# Designing a nanobody against a PemK/MazF family toxin

The target is a bacterial type II toxin-antitoxin system PemK/MazF family toxin: MYNEIFWAYVNFTNRSDGKRRPVLVIRQTETNYVVYRITTKYDNKSDWIKNKYLKISDWKQAGLQRLYWIDTIRPYNLPIVSTSLNYIGRLSDHDLHELMLIITKQS

The starting nanobody, numbered sequentially along its chain: QLQLVESGGGLVQAGGSLRLSCTASGSSFAMGWFRQGPGKEREFVASIIISNGRTYYVDSVKGRFTISRDNAKNTLYLQMNSLKSEDTAVYYCAAFRVLRGDKSTHWGKGTRVTVSS

Structure prediction before any mutation:
């Protein structure tokens, strides 16, 4: 699960494509999925924020339809009882390694 | 808790070789070596993905350093050849874990490498 990408759906809008978002699930607790957000919103961010975003260079291999970034600033909790996850794919070994380097520098 | 114990550091002349070892008490998806030279920030040296053995190196050590792992001994190695004075640093073993309630990166205490000219 730590390298797997999913569409996360808000429970009340389970059938609405406009309200889903891609996430990287890094762990699961008894009550939550713990995720990093994945986004296309990069170009207008400060340099400090950009340094904590990971470009998913191998986005086609990962099952994404376009270039995305992983927001590593902090993980988010998504309640299991109200969150539906639909599998997209896996990070490449290269992108996973680069993710670990960014996370390591923040620790 | 995951524990990492490094060994193999020491004093060596430039052009010489050393082999660092790191024994891990548990599993991770990747392991690696970082180093911190005098007055410098800690920098990445090399890493290995445990499941498939794929390796990564910082450019300054490519062709001179080789990372490897002995699964039977649960031990990570860094073979350092053609050592240069700029390789002088404390070398830290690291293990990358993200699936448990622990920190994402676990560190050893480090082993000192001094390269004399």
């Amino acid at each position: 699960m730590y390298n797997e990408i999913f569409w996360a759906y808000v429970n009340f809008t389970n059938r609405s494509d406009g309200k889903r978002r891609p996430v990287l699930v890094i762990r699961q607790t008894e009550t939550n999925y713990v995720v990093y957000r994945i986004t296309t919103k990069y170009d207008n961010k400060s340099d400090w924020i950009k340094n904590k975003y990971l470009k998913i260079s191998d986005w086609k291999q990962a099952g994404l339809q376009r270039l995305y970034w992983i927001d590593t600033i902090r993980p988010y909790n998504l309640p299991i009882v109200s969150t539906s996850l639909n599998y997209i794919g896996r990070l490449s070994d290269h992108d996973l390694h680069e993710l670990m380097l960014i996370i390591t520098k923040q620790s | 808790q995951l524990q990492l114990v490094e060994s193999g550091g020491g004093l060596v002349q430039a052009g010489g070789s050393l082999r660092l070892s790191c024994t891990a008490s548990g599993s991770s998806f990747a392991m690696g070596w970082f180093r911190q030279g005098p007055g410098k920030e800690r920098e990445f040296v090399a890493s290995i993905i445990i499941s498939n053995g794929r390796t990564y190196y910082v450019d300054s050590v490519k062709g001179r350093f080789t990372i490897s792992r002995d699964n039977a001994k649960n031990t990570l190695y860094l073979q350092m050849n053609s050592l240069k004075s700029e390789d002088t640093a404390v070398y830290y073993c690291a293990a990358f874990r993200v699936l448990r309630g622990d920190k994402s990166t676990h560190w050893g205490k480090g082993t000192r490498v001094t390269v004399s000219s």

All structures and effects of sequence changes described here are inferred from computational predictions, not measured.

1. What happens when L99V shortens a hydrophobic side chain in the nanobody's third binding loop, CDR3? The starting design, our first baseline, has no reliable placement on the target, so its contacts are unknown. Prediction: The variant is expected to be a weaker binder. It has no reliable placement either, so contacts cannot explain why.

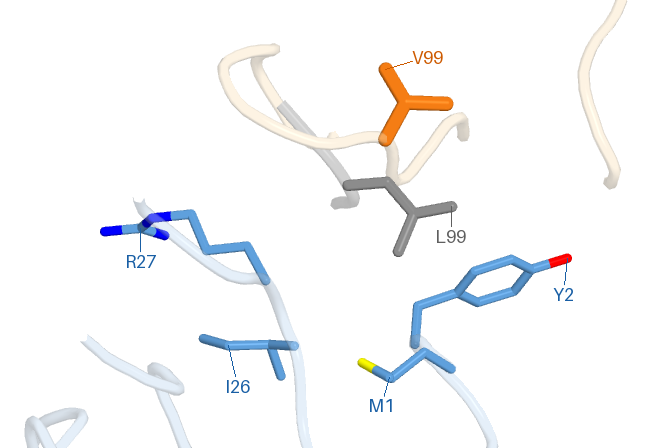
Binder substitution L99V, with the old side chain in gray, the new one in orange, and target M1, Y2, I26 and R27 in blue. Only one of the repeated predictions is pictured each time, with dashes for its possible hydrogen bonds; the discussion ignores those that don't recur across predictions.

2. Does it help to remove a ring at the start of CDR3 with F96G while adding a methyl group farther along with G101A? Neither original residue has known partners. Prediction: The pair is disfavored by the calculation. The binding geometry stays uncertain, and neither substitution can be blamed alone.

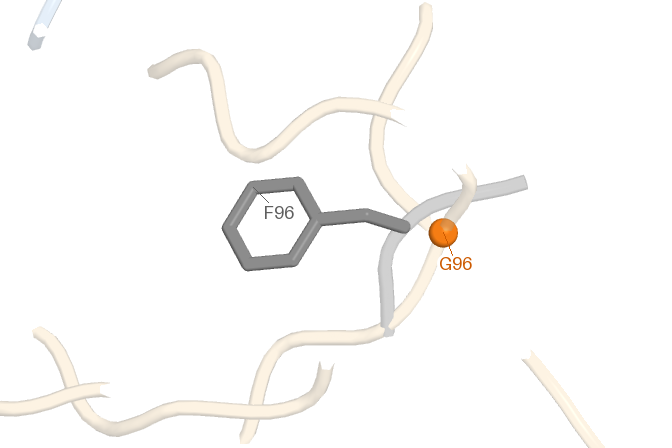
Binder substitution F96G, with the old binder overlaid on the new pose and no target residue near enough to draw.

3. What about two tyrosines, F29Y in the binder's CDR1 and N52Y in its CDR2, at positions whose contacts are also unresolved? Prediction: Predicted affinity is lower. Tyrosine can both pack and hydrogen bond, but no dependable interface emerges to explain the result.

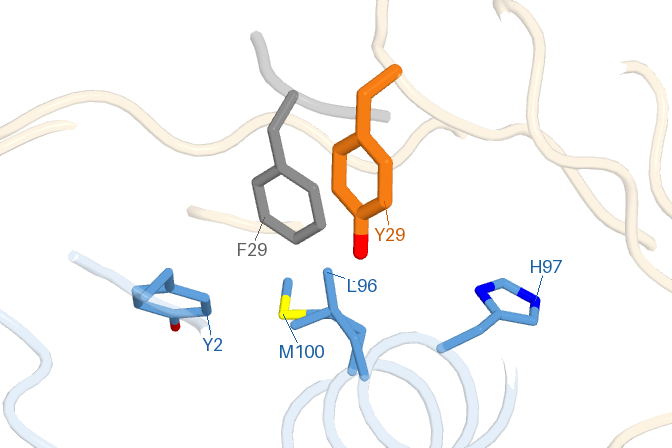
Binder substitution F29Y with target Y2, L96, H97 and M100.

4. How does the binder fare with Y56N, just past CDR2, together with G101A? What the original residues touch is unclear. Prediction: The combination is expected to reduce affinity. Losing a ring or restricting the loop could be responsible, but the modelled complex is too uncertain to say.

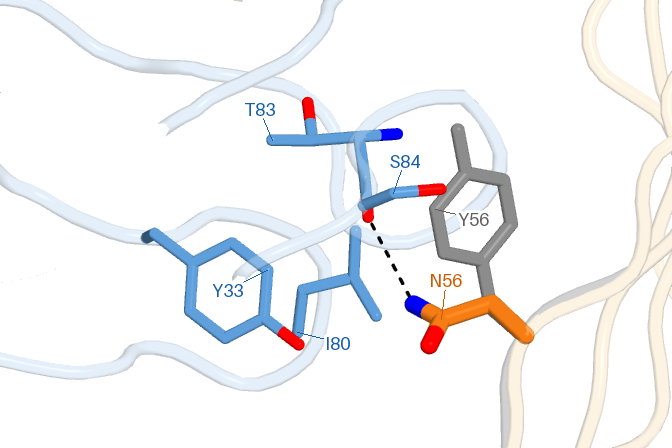
Binder substitution Y56N with target Y33, I80, T83 and S84, the old binder overlaid on the new pose.

5. Can leucine stand in for binder F96, whose partners remain unknown? F96L keeps the position hydrophobic without the ring. Prediction: This substitution is predicted to impair binding. No trustworthy contacts appear, though the result suggests that hydrophobicity alone is insufficient here.

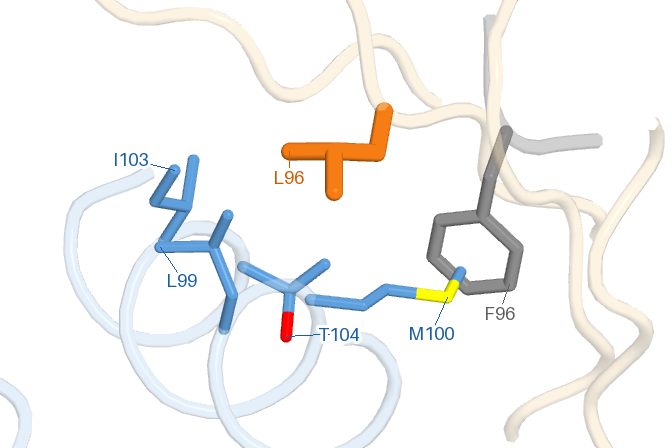
Binder substitution F96L with target L99, M100, I103 and T104.

6. What if R54D reverses a charge in CDR2 while Y56T shrinks a nearby side chain? Neither old residue has an established contact. Prediction: The calculation disfavors this variant. Its placement is unresolved, and the effects of charge and size cannot be separated.

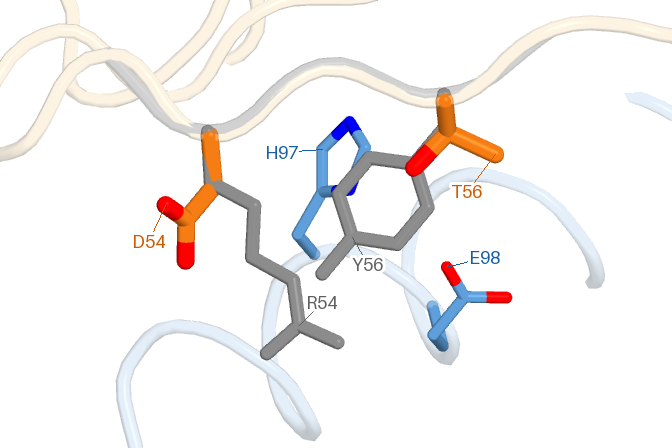
Binder substitutions Y56T and R54D with target H97 and E98, the old binder overlaid on the new pose.

7. Would a compact, branched side chain suit binder position 96? F96V replaces the same phenylalanine, still without known partners. Prediction: A weaker binder is expected, again with no dependable geometry. Both leucine and valine fall short, which hints that phenylalanine's size or flat shape matters.

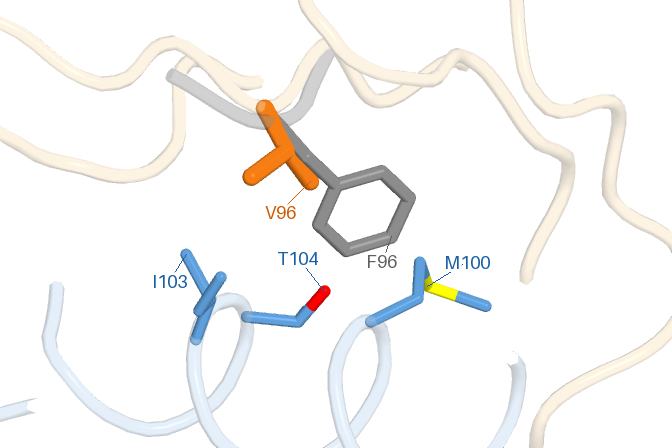
Binder substitution F96V with target M100, I103 and T104, the old binder overlaid on the new pose.

8. What follows when Y56K adds a positive charge and G101W adds a bulky ring, at two binder positions with undefined contacts? Prediction: Predicted affinity is lower, and the uncertain complex offers no explanation. The starting design remains the baseline.

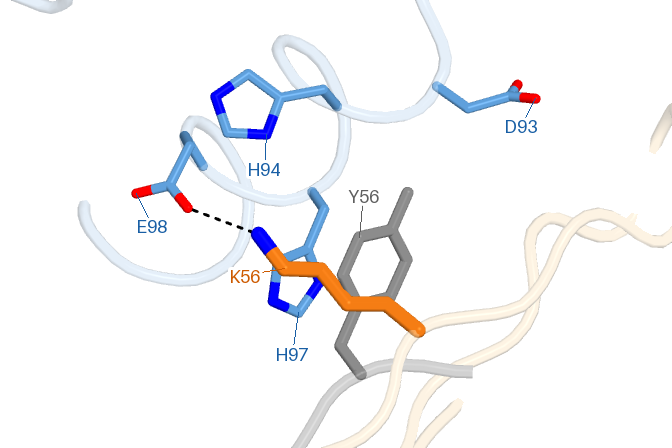
Binder substitution Y56K with target D93, H94, H97 and E98.

9. How does K103L, exchanging a charged CDR3 side chain for a hydrophobic one, affect the binder? The lysine has no assignable partners. Prediction: It is expected to enhance affinity and becomes the baseline. The nanobody now takes a defined position, with its L103 against target L96 and M100. Leucine probably suits this nonpolar helical surface because it has no charge to bury.

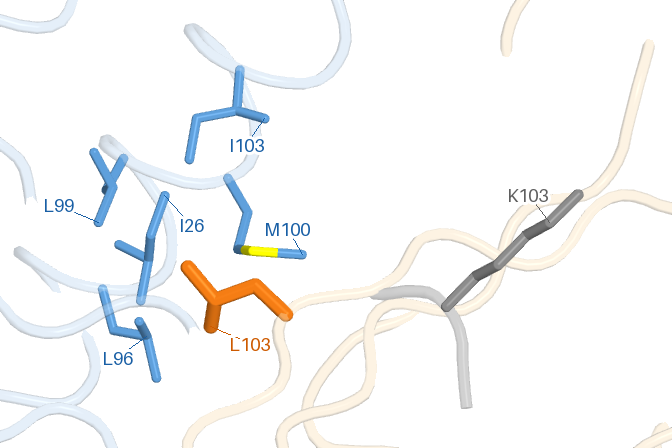
Binder substitution K103L with target I26, L96, L99, M100 and I103, the old binder overlaid on the new pose.

10. What does Y56N do by itself on this baseline? Binder Y56 rests against target H94 and H97 and hydrogen bonds to H94. Prediction: Predicted affinity is far lower, and the nanobody loses its defined placement. Asparagine can hydrogen bond, but it likely lacks the reach and broad surface that tyrosine offers the histidines.

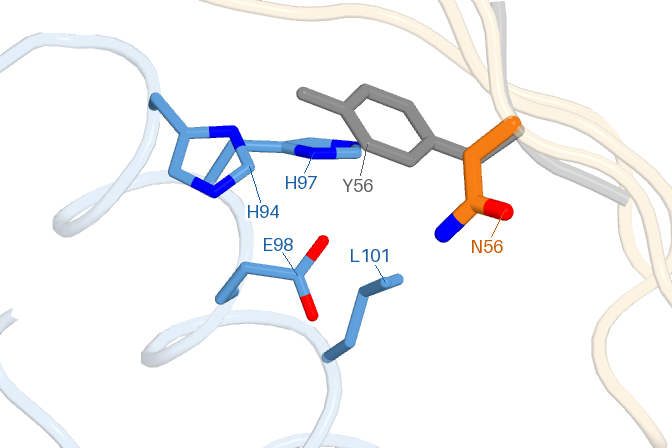
Binder substitution Y56N with target H94, H97, E98 and L101.

11. Does trimming two CDR2 residues with I50V and N52S matter? Neither old side chain touches the target consistently. Prediction: The variant is expected to be a much stronger binder, and both substitutions carry forward. Binder S52 hydrogen bonds to target D93, while V50 has no consistent partner. The nanobody also shifts: its F29 moves from target H97 to Y2, its F44 meets target H97, and its I49 meets target L96. Binder Y56 loses its hydrogen bond to target H94, and binder F96 leaves target H97. The serine's bond may favor this arrangement, although the variant does not separate the two substitutions.

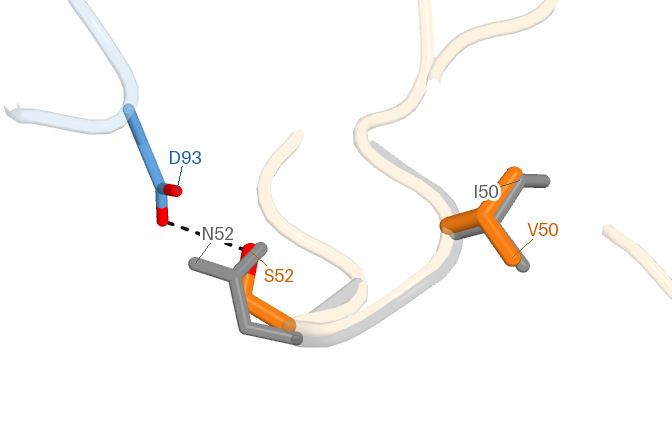
Binder substitutions N52S and I50V with target D93, the old binder overlaid on the new pose.

12. What comes of D102H in CDR3? The binder's aspartate hydrogen bonds to target Y36 and lies against target P75. Prediction: The substitution is predicted to improve binding and joins the baseline. Histidine keeps the proline contact and gives up the hydrogen bond, while the backbone of binder L103 now bonds to target Y36. A largely uncharged ring may suit the proline better and let the loop settle against the tyrosine.

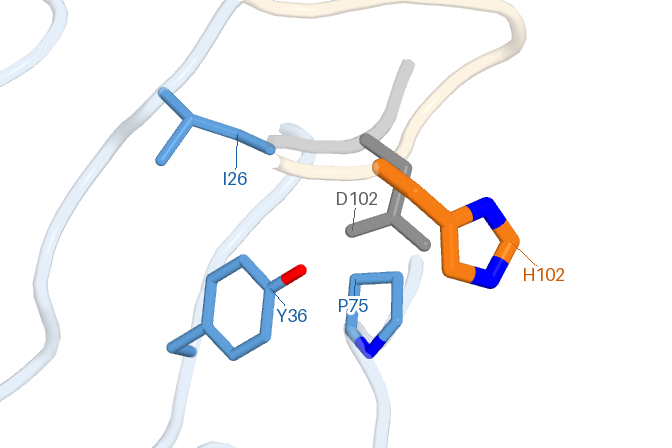
Binder substitution D102H with target I26, Y36 and P75.

13. Would a larger ring, through H102W, make a difference where binder H102 touches target P75? Prediction: Predicted affinity is about the same, so histidine stays. Tryptophan reaches target R74 as well as P75, but the extra contact apparently brings no net benefit.

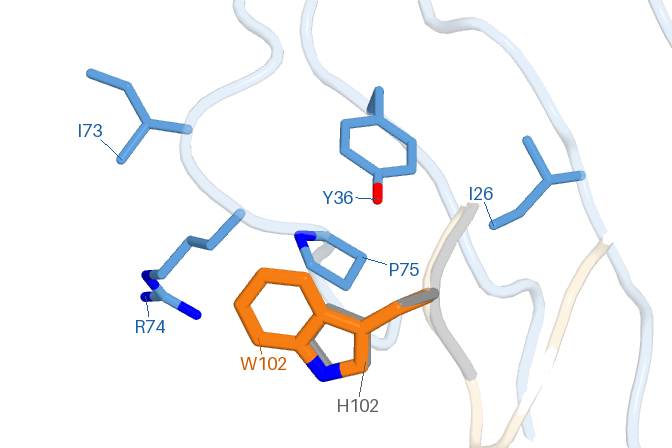
Binder substitution H102W with target I26, Y36, I73, R74 and P75.

14. How do G101E and L103F act together in CDR3? Binder G101 only grazes target I26, V34 and P75. Binder L103 nestles among target I26, Y36, L99 and I103, with its backbone bonded to Y36. Prediction: The calculation shows no clear preference, and the baseline stands. Binder E101 contacts target V34, while F103 keeps leucine's interactions and adds target Y2 and L24. Binder V98, however, loses target R27. The hydrophobic patch seems to accept a larger residue, though opposing effects of the two substitutions could be cancelling.

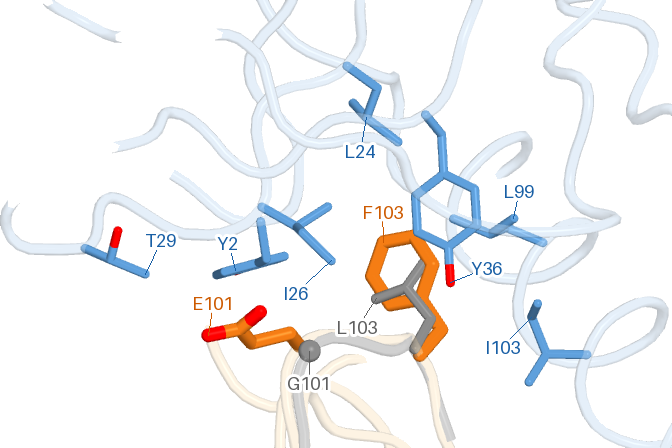
Binder substitutions L103F and G101E with target Y2, L24, I26, T29, Y36, L99 and I103.

15. What about Y56T, which keeps a hydroxyl on a smaller side chain? Binder Y56 now lies along target D93, H94 and H97 and hydrogen bonds to the H94 backbone. Prediction: It is expected to reduce affinity greatly. Threonine retains only the H97 contact, and binder S47, I49 and F96 lose their packing with target M100, H97 and L99, respectively. Tyrosine's long ring probably helps seat this whole face of the nanobody against the helix.

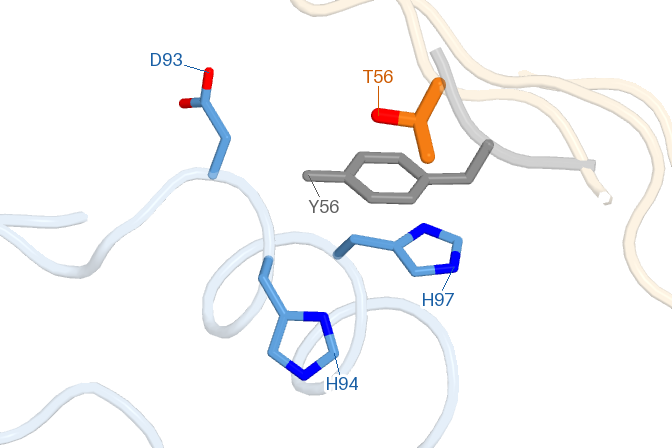
Binder substitution Y56T with target D93, H94 and H97.

16. What happens if S52N restores the binder's original asparagine while V50 stays? The serine currently hydrogen bonds to target D93. Prediction: A much weaker binder is expected. Asparagine merely brushes D93, and the packing that binder S47, I49 and F96 lose in the previous variant is lost again, although binder A30 gains target M100. This isolates position 52 and suggests that serine's short reach permits both the bond and close packing nearby.

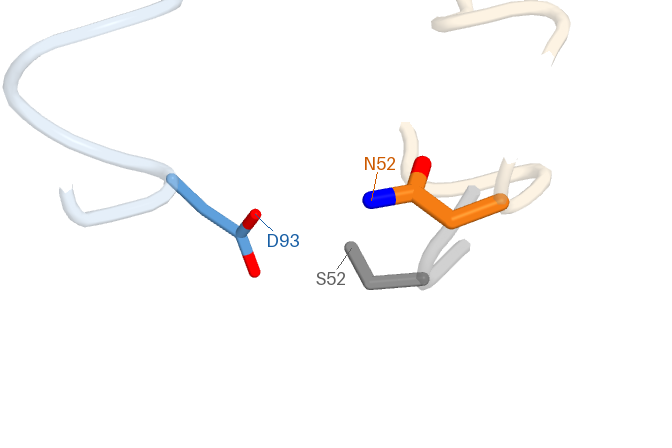
Binder substitution S52N with target D93.

17. Can the present interface accommodate the original lysine, through L103K? Binder L103 sits among target I26, Y36, L99 and I103, its backbone bonded to Y36. Prediction: The reversal is strongly disfavored by the calculation, and the nanobody can no longer be placed reliably. The likely cause is the cost of putting a charge into a hydrophobic patch.

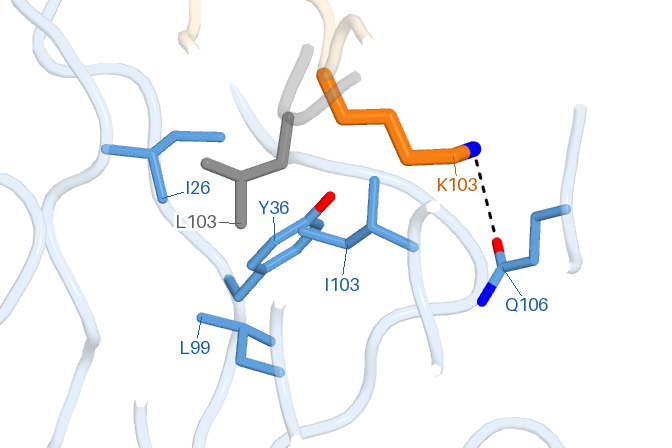
Binder substitution L103K with target I26, Y36, L99, I103 and Q106.

18. Does G101I change matters by adding a hydrophobic side chain where the binder's glycine only skims target I26, V34 and P75? Prediction: Expected affinity is essentially unchanged, and glycine stays. Isoleucine rests on target V34, and the backbone of binder R100 gains a hydrogen bond to target R27. These added contacts do not explain the neutral result.

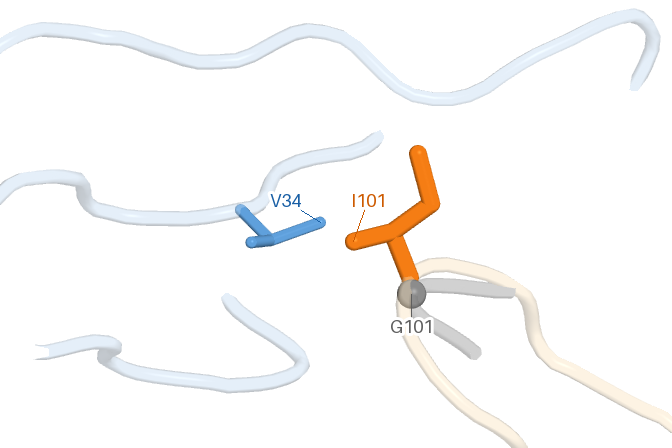
Binder substitution G101I with target V34.

The best design carries I50V, N52S, D102H and K103L, with a confidently modelled interface and far higher predicted affinity than the start: QLQLVESGGGLVQAGGSLRLSCTASGSSFAMGWFRQGPGKEREFVASIIVSSGRTYYVDSVKGRFTISRDNAKNTLYLQMNSLKSEDTAVYYCAAFRVLRGHLSTHWGKGTRVTVSS

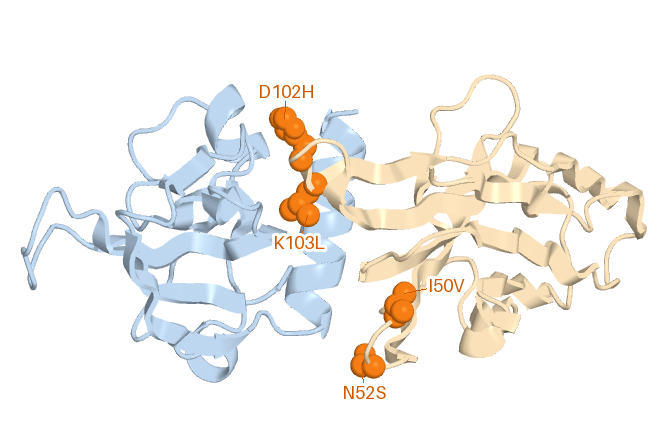
The final complex, with the target in pale blue, the binder in pale orange, and side chains that differ from the start as orange spheres.

The predictions favor a binder that covers the target helix from D93 to T104 and the neighboring hydrophobic surface around I26 and Y36. The clearest preferences on the binder are a nonpolar residue such as leucine at 103, a small serine at 52 to hydrogen bond with target D93, and tyrosine at 56 to span target D93, H94 and H97. At binder position 102, beside target P75, histidine is favored over aspartate, and tryptophan does about as well as histidine.

Binder F96, which ends up against target L99, M100 and I103, also appears worth keeping, although its replacements are tested only before a defined interface emerges. Binder F34, F44, S47, I49, T105 and W107 line the same helix, but their preferences are untested.

The calculations argue against lysine at binder position 103, asparagine at 52, and short polar replacements at 56. Extra bulk at positions 101 to 103 of the best design adds contacts without raising predicted affinity.